A tyrosine sits at the heart of this helical site on a Sigma-70 family RNA polymerase sigma factor from Clostridium septicum, among other aromatic rings and a few acidic side chains. A nanobody designed against that surface was mutated step by step, with each mutant compared to the reference, the best design so far. All structures and changes in binding described here were computed, not measured.

Target: MEVYTLDIMKEIIRWQSGNYDAFNKIYTRYYERIYWLCFNILKEEDDAMDATQETFIEALKRINKLKNVKAFYSWIRKIAVCICNKIIIKNKKNLIINDEDLKLYKDSEDQRPEVVFLKNENRDLMLSSINRLKAKKRDVIFLYYYKDLDIQTISEVLNCPVGTVKSRLNSARNDLKNYYKAI

Starting nanobody: QVQLVESGGGLVQPGGSLRLSCAASGSRLGVISMGWYRQAPGKQRELVAHILLGRLTNYADSVKGRFTISRDNAKNTVYLQMNSLKPEDTAVYYCNESRGIIWSNGKFVPGAGTSWGQGTQVTVSS

In silico complex, binder last:
Amino acid sequence: MEVYTLDIMKEIIRWQSGNYDAFNKIYTRYYERIYWLCFNILKEEDDAMDATQETFIEALKRINKLKNVKAFYSWIRKIAVCICNKIIIKNKKNLIINDEDLKLYKDSEDQRPEVVFLKNENRDLMLSSINRLKAKKRDVIFLYYYKDLDIQTISEVLNCPVGTVKSRLNSARNDLKNYYKAI
Amino acid sequence: QVQLVESGGGLVQPGGSLRLSCAASGSRLGVISMGWYRQAPGKQRELVAHILLGRLTNYADSVKGRFTISRDNAKNTVYLQMNSLKPEDTAVYYCNESRGIIWSNGKFVPGAGTSWGQGTQVTVSS
């Protein structure tokens, strides 16, 4: 165990005991990590900053509910992901998918071939096919290809196992391929 | 270094209103609180209002119900709406940004070692 890790655990305990000067050290240690997590999820600087601030507000309210101080980072990370998910859900009702949005995909994985058909010039037909997906499949397609989230992060945002994210992506790709082929 | 620019001060009659603005030149990242202090001649600088983590507001008892602090994150600007102004509100008002907090008298207040603006004069006089 690293010396600075023990020092952080001492500060968390001090915070739980009412020493709010300890909050300054914890905030300084973690705010940037939380910000980049939120930015990786939300892809919008102002939203990520707001989510980071809300995360630490929730941490202030709930620190006495943390039973194992060794779990602090995983605990505050879950708070951050929950807040990011609420922002994503709030924004989803006005989702607009166009050619520029469809170009936001990863080139680094073997699963890219199914995304190629999303570049079709017949844009209205492609958007209709995406909207025919069940909500859970549409969510995974959106997060993976438009928000550029990795599967582990999508698993955390959607609160479902990594295997489920993978199977939904695969199923969504197959559904889109079939819709496009039937047309 | 963050630069803070206050505006909106001036002369107003008792019962009047003013809105102070404070624009910050730097990133919001890492900022714990922003707010307003004031200093009347011969007195110590005192907390008027602050926003902790962009949402948690705190006010001096002497201004509760009359003053409202708010923040526009897109403009990185903090406002102080001052209503029902009294002669005792006459002071130089300073914008403040802090990366630390202190627990004092049951409240979070801005910590030491913070950034300050140059101040804006508010005068309430009949």

Numbering is sequential along each chain, with no antibody scheme. The tyrosine is the target's Y27, and at the start the binder's I32 and L53 rested against it. In CDR1, R28 paired with the target's D46 and D50. CDR2 covered the target's E54 and I57, while CDR3 lay over its Y20, F23 and N24.

M34R was flagged as a possible gain in predicted affinity. Neither methionine nor arginine at this CDR1 position made steady contact with the target. Nearby, the binder's I32 began packing against the target's N24, but the contacts don't really explain the gain. This mutant became the reference.

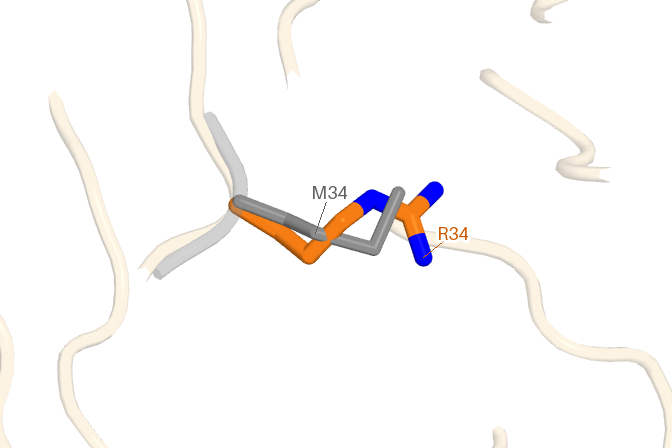
M34R, with the old side chain in gray and the new in orange; target residues, blue in close-ups, are too distant to appear here. Only one of the repeated predictions is pictured each time, with dashes for its possible hydrogen bonds; the text follows the consensus of the predictions, so the two can differ.

As for R28T/L56T, the nanobody ended up with far worse predicted binding. The binder's R28 had formed salt bridges with the target's D46 and D50, leaned on M49, and hydrogen-bonded to Q53 and the D46 backbone. In CDR2, L56 had covered the target's I57. The mutant could not be placed reliably. Threonine lacks arginine's charge and reach, a plausible cause, though either mutation could be responsible.

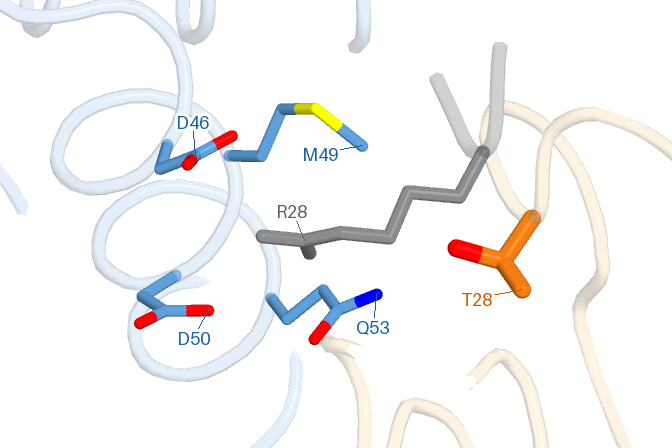
R28T, shown with the target's D46, M49, D50 and Q53.

G100I seemed neutral for predicted binding. Like the glycine, isoleucine at this CDR3 position only grazed the target's N24. Elsewhere, the binder's R71 gained a salt bridge to the target's D50 and its W103 a backbone hydrogen bond to D21, while its R28 lost Q53 and its I32 lost N24. These shifts may have cancelled out, and the mutation was not kept.

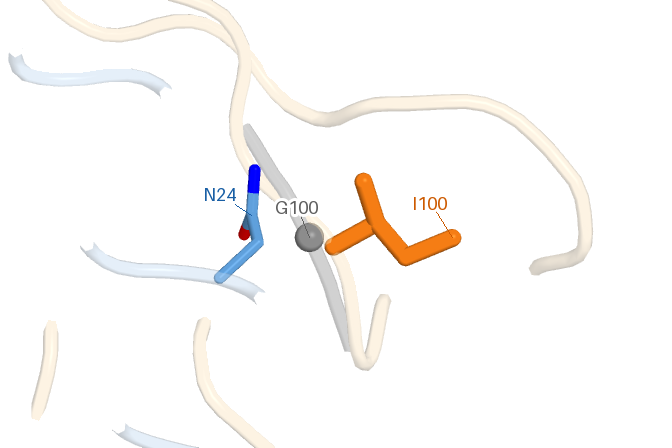
G100I, shown with the target's N24.

G30W was flagged for a large loss of predicted affinity. This CDR1 glycine had sat just within reach of the target's Y27 and Y31, and with tryptophan there was no trustworthy binding arrangement. The bulky ring may not fit, or the loop may need glycine's backbone freedom.

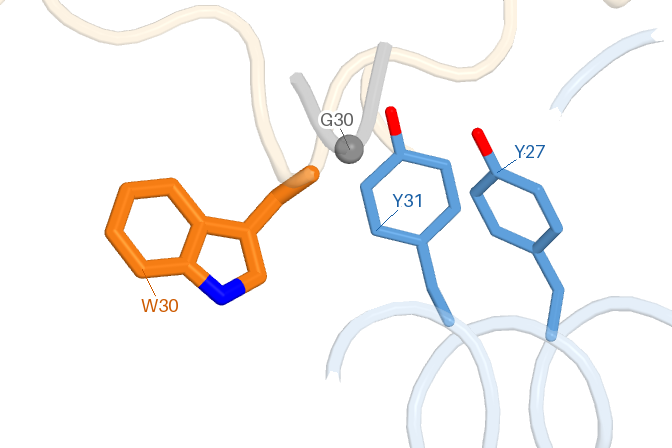
G30W, shown with the target's Y27 and Y31.

With R55V, modelled binding ended up far worse. In CDR2, R55 had lain against the target's E54 and I57 and formed a salt bridge with E54, despite the like charge of K61 nearby. The valine mutant's position on the target was uncertain. Presumably the salt bridge and long side chain were worth more than any relief from repulsion.

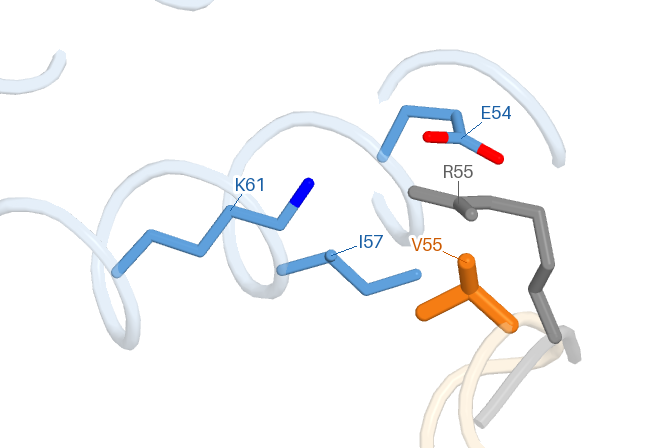
R55V laid onto the reference's pose, with the target's E54, I57 and K61.

G100T appeared to help predicted binding. Threonine packed against the target's N24, which glycine had only brushed, and the binder's I101 settled onto the target's F23. The binder's R71 again found D50 and its I32 again left N24, but both shifts had also accompanied the neutral G100I. A likelier explanation is that a small polar side chain suits the asparagine better than isoleucine does. The reference now carried M34R/G100T.

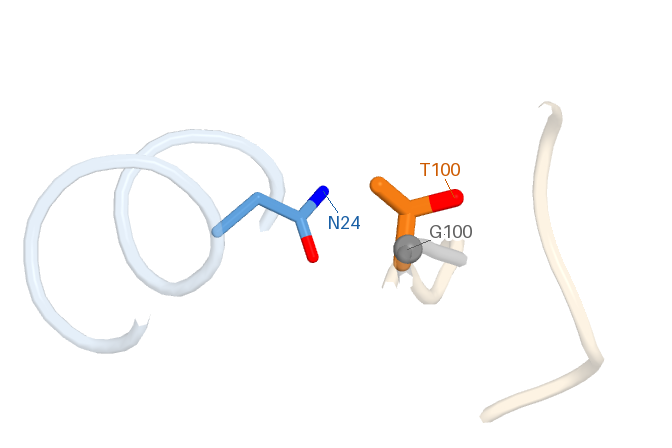
G100T, shown with the target's N24.

V31Y registered as a large drop in predicted affinity. The binder's V31 had made only glancing contact with the target's Y27 and Q53, whereas tyrosine made a backbone hydrogen bond to Y27 and a hydrogen bond to Q53. However, R28 in the same CDR1 loop lost its hold on the target's D50, M49 and D46 backbone. The new bonds apparently could not make up for that.

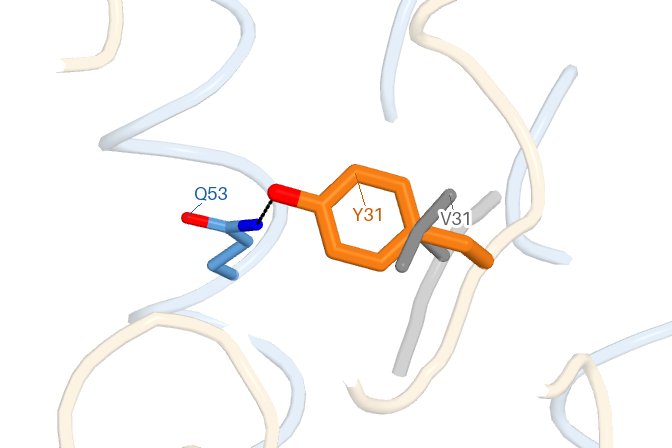
V31Y, shown with the target's Q53.

As for I101V/F108L, the nanobody was predicted to bind about as well as before. In CDR3, valine preserved I101's packing against the target's F23 and its backbone hydrogen bond to N24. Leucine retained F108's contact with the target's Y20 and also reached L60. Meanwhile, the binder's R28 lost Q53 and its L53 lost Y27. Smaller hydrophobic residues seemed tolerable here, but the pair was not carried forward.

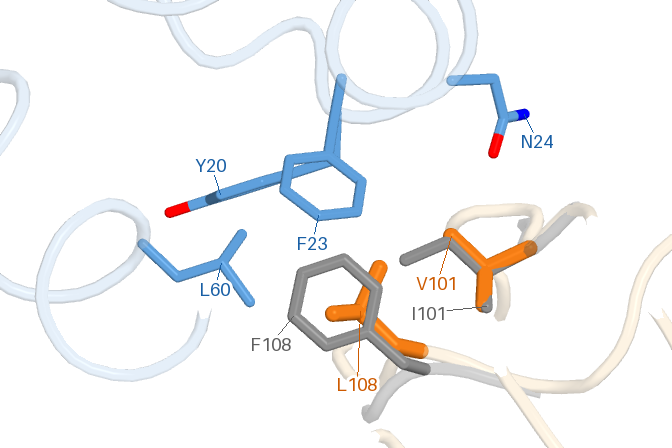
I101V/F108L, shown with the target's Y20, F23, N24 and L60.

L29I/T100I seemed to hurt predicted binding badly. Isoleucine kept the binder's position 29 against the target's Y31 and Y35 and added M49, but neighboring R28 lost its links to the target's D50, Q53 and D46 backbone. In CDR3, I100 gave up threonine's packing against the target's N24. Both changes may have contributed.

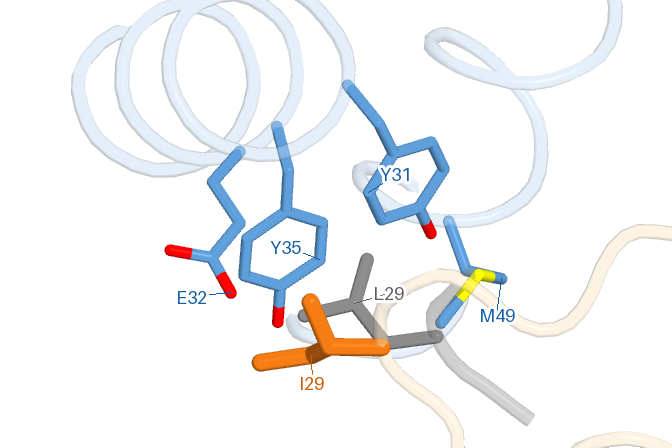
L29I, shown with the target's Y31, E32, Y35 and M49.

I101F was flagged as a possible loss of predicted affinity. Phenylalanine made the same contacts as isoleucine, resting on the target's F23 with a backbone hydrogen bond to N24, so the contacts leave this decline unexplained.

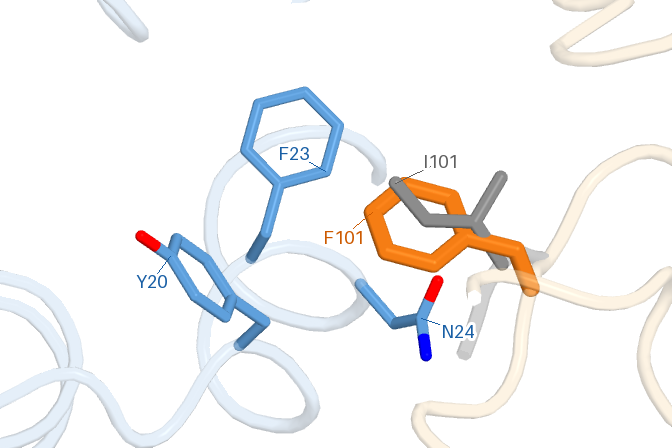
I101F, shown with the target's Y20, F23 and N24.

With G30R/G54L, computed binding ended up much weaker. Both binder glycines had hardly met the target. Now R30 lay against the target's Y31 and made a backbone hydrogen bond to it, while L54 in CDR2 pressed on the target's D50, Q53 and E54, a polar patch for such a greasy residue. The binder's L29 and V31 gained contacts too, but its R28 again let go of D50, Q53 and the D46 backbone. That loss probably outweighed the additions, whichever mutation caused it.

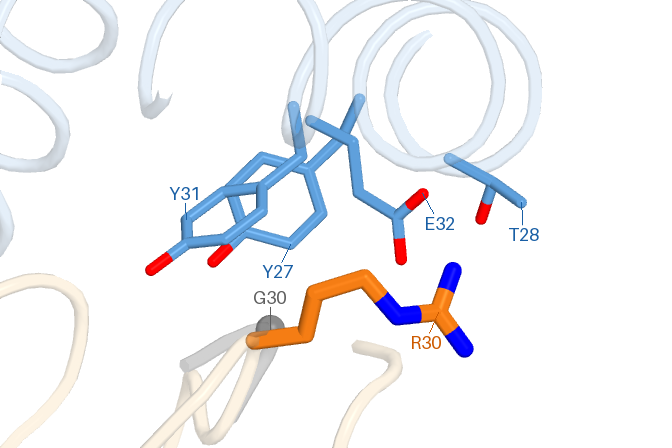
G30R, shown with the target's Y27, T28, Y31 and E32.

L29F/W103S looked very damaging to predicted binding. In CDR1, L29 had nestled against the target's Y31 and Y35, and in CDR3, W103 had rested on the target's Y20. No dependable placement emerged for the mutant, so its contacts are unknown. Phenylalanine may be too bulky beside the two tyrosines, and serine is probably too small and polar to cover Y20, but the two effects cannot be separated.

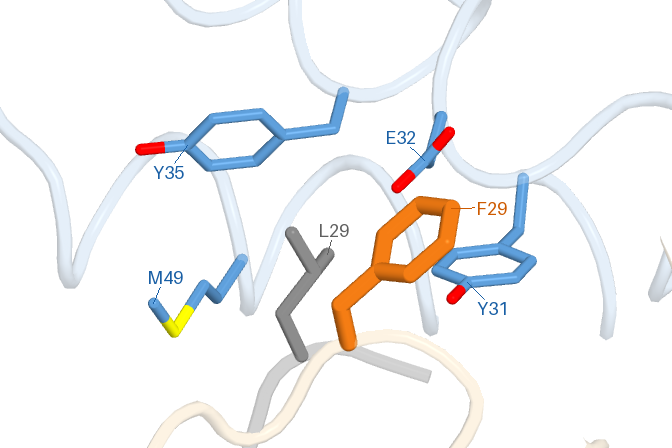
L29F laid onto the reference's pose, with the target's Y31, E32, Y35 and M49.

G30E was flagged for a drop in modelled affinity. Glutamate packed against the target's Y31, which glycine had only skimmed, and the binder's L29 picked up M49 and a backbone hydrogen bond to Y27. Yet the binder's R28 lost contact with the target's D50, M49 and D46 backbone. With aromatic, positive and negative replacements all appearing in poorer mutants, position 30 may simply be best without a side chain.

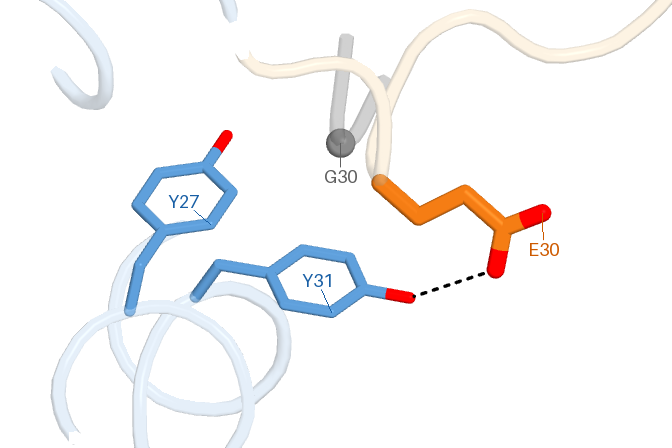
G30E, shown with the target's Y27 and Y31.

As for L29V, the nanobody ended up with far weaker predicted binding. Valine kept leucine's contacts with the target's Y31 and Y35 and added M49, while the binder's R28 came away from the target's D50, Q53 and D46 backbone. The same pattern had appeared with isoleucine, but this time there was no second mutation. Both residues branch right next to the backbone, which may reshape the loop enough to pull the arginine out of place.

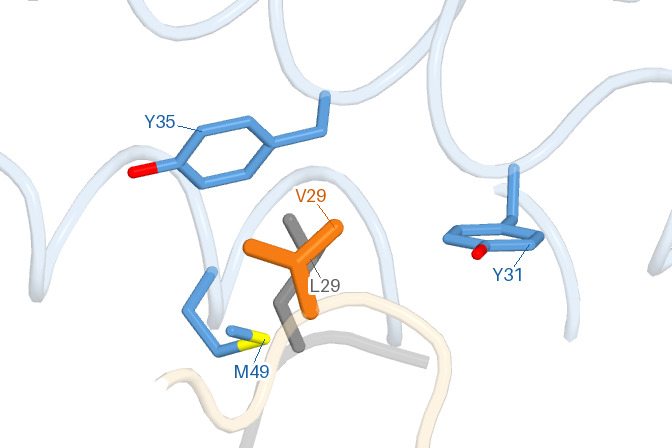
L29V, shown with the target's Y31, Y35 and M49.

I102D/W103Y seemed to improve predicted binding. In CDR3, I102 had only brushed the target's D21, and aspartate made no lasting contact, while tyrosine took over tryptophan's place against the target's Y20. Over in CDR1, G30 gained a backbone hydrogen bond to the target's Y27. A charged residue may suit a position that hardly meets the target, and a smaller ring appears sufficient for Y20, but neither mutation was tested alone. This mutant became the reference.

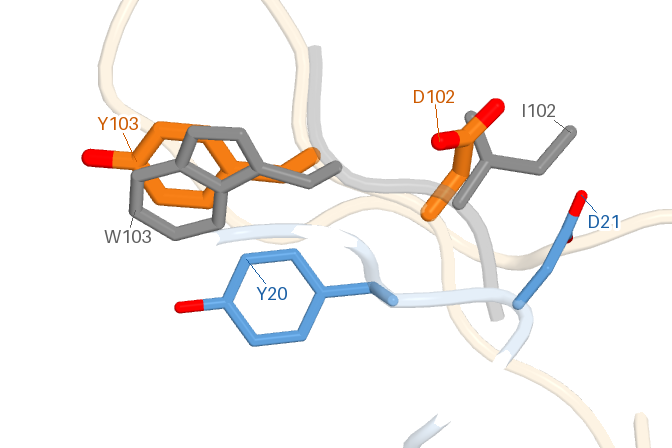
I102D/W103Y, shown with the target's Y20 and D21.

The best design overall carried M34R/G100T/I102D/W103Y. It was predicted to bind far better than the starting nanobody, and its interface was modelled with confidence.

Final nanobody: QVQLVESGGGLVQPGGSLRLSCAASGSRLGVISRGWYRQAPGKQRELVAHILLGRLTNYADSVKGRFTISRDNAKNTVYLQMNSLKPEDTAVYYCNESRTIDYSNGKFVPGAGTSWGQGTQVTVSS

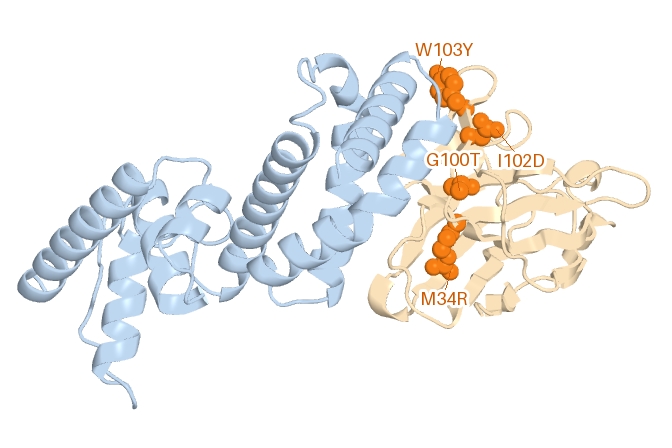
The final complex, with the target in pale blue, the binder in pale orange and the side chains of M34R/G100T/I102D/W103Y as orange spheres.

Against this target, the predictions favor two arginines facing the acidic side of the site: the binder's R28 on the target's D46 and D50, and its R55 on the target's E54. They also favor keeping the binder's L29, G30 and V31, which appear to hold R28 in position. Every mutant seen to lose the bridge from R28 to D50 fared worse, even when it gained other contacts.

The nonpolar side of the site is covered in the final model by the binder's L29 on the target's Y31 and Y35, I32 on Y27, and L53 and L56 around I57. In CDR3, the predictions prefer a small polar threonine at 100 beside the target's N24, a compact aliphatic residue at 101 on F23, and an aromatic at 103 with a hydrophobic partner at 108 over Y20. The binder's R34 and D102 belong to the favored design too, though neither steadily touches the target. The changes to avoid are shortening the interface arginines, replacing leucine at 29, adding bulk at 30 or 31, and putting phenylalanine at 101.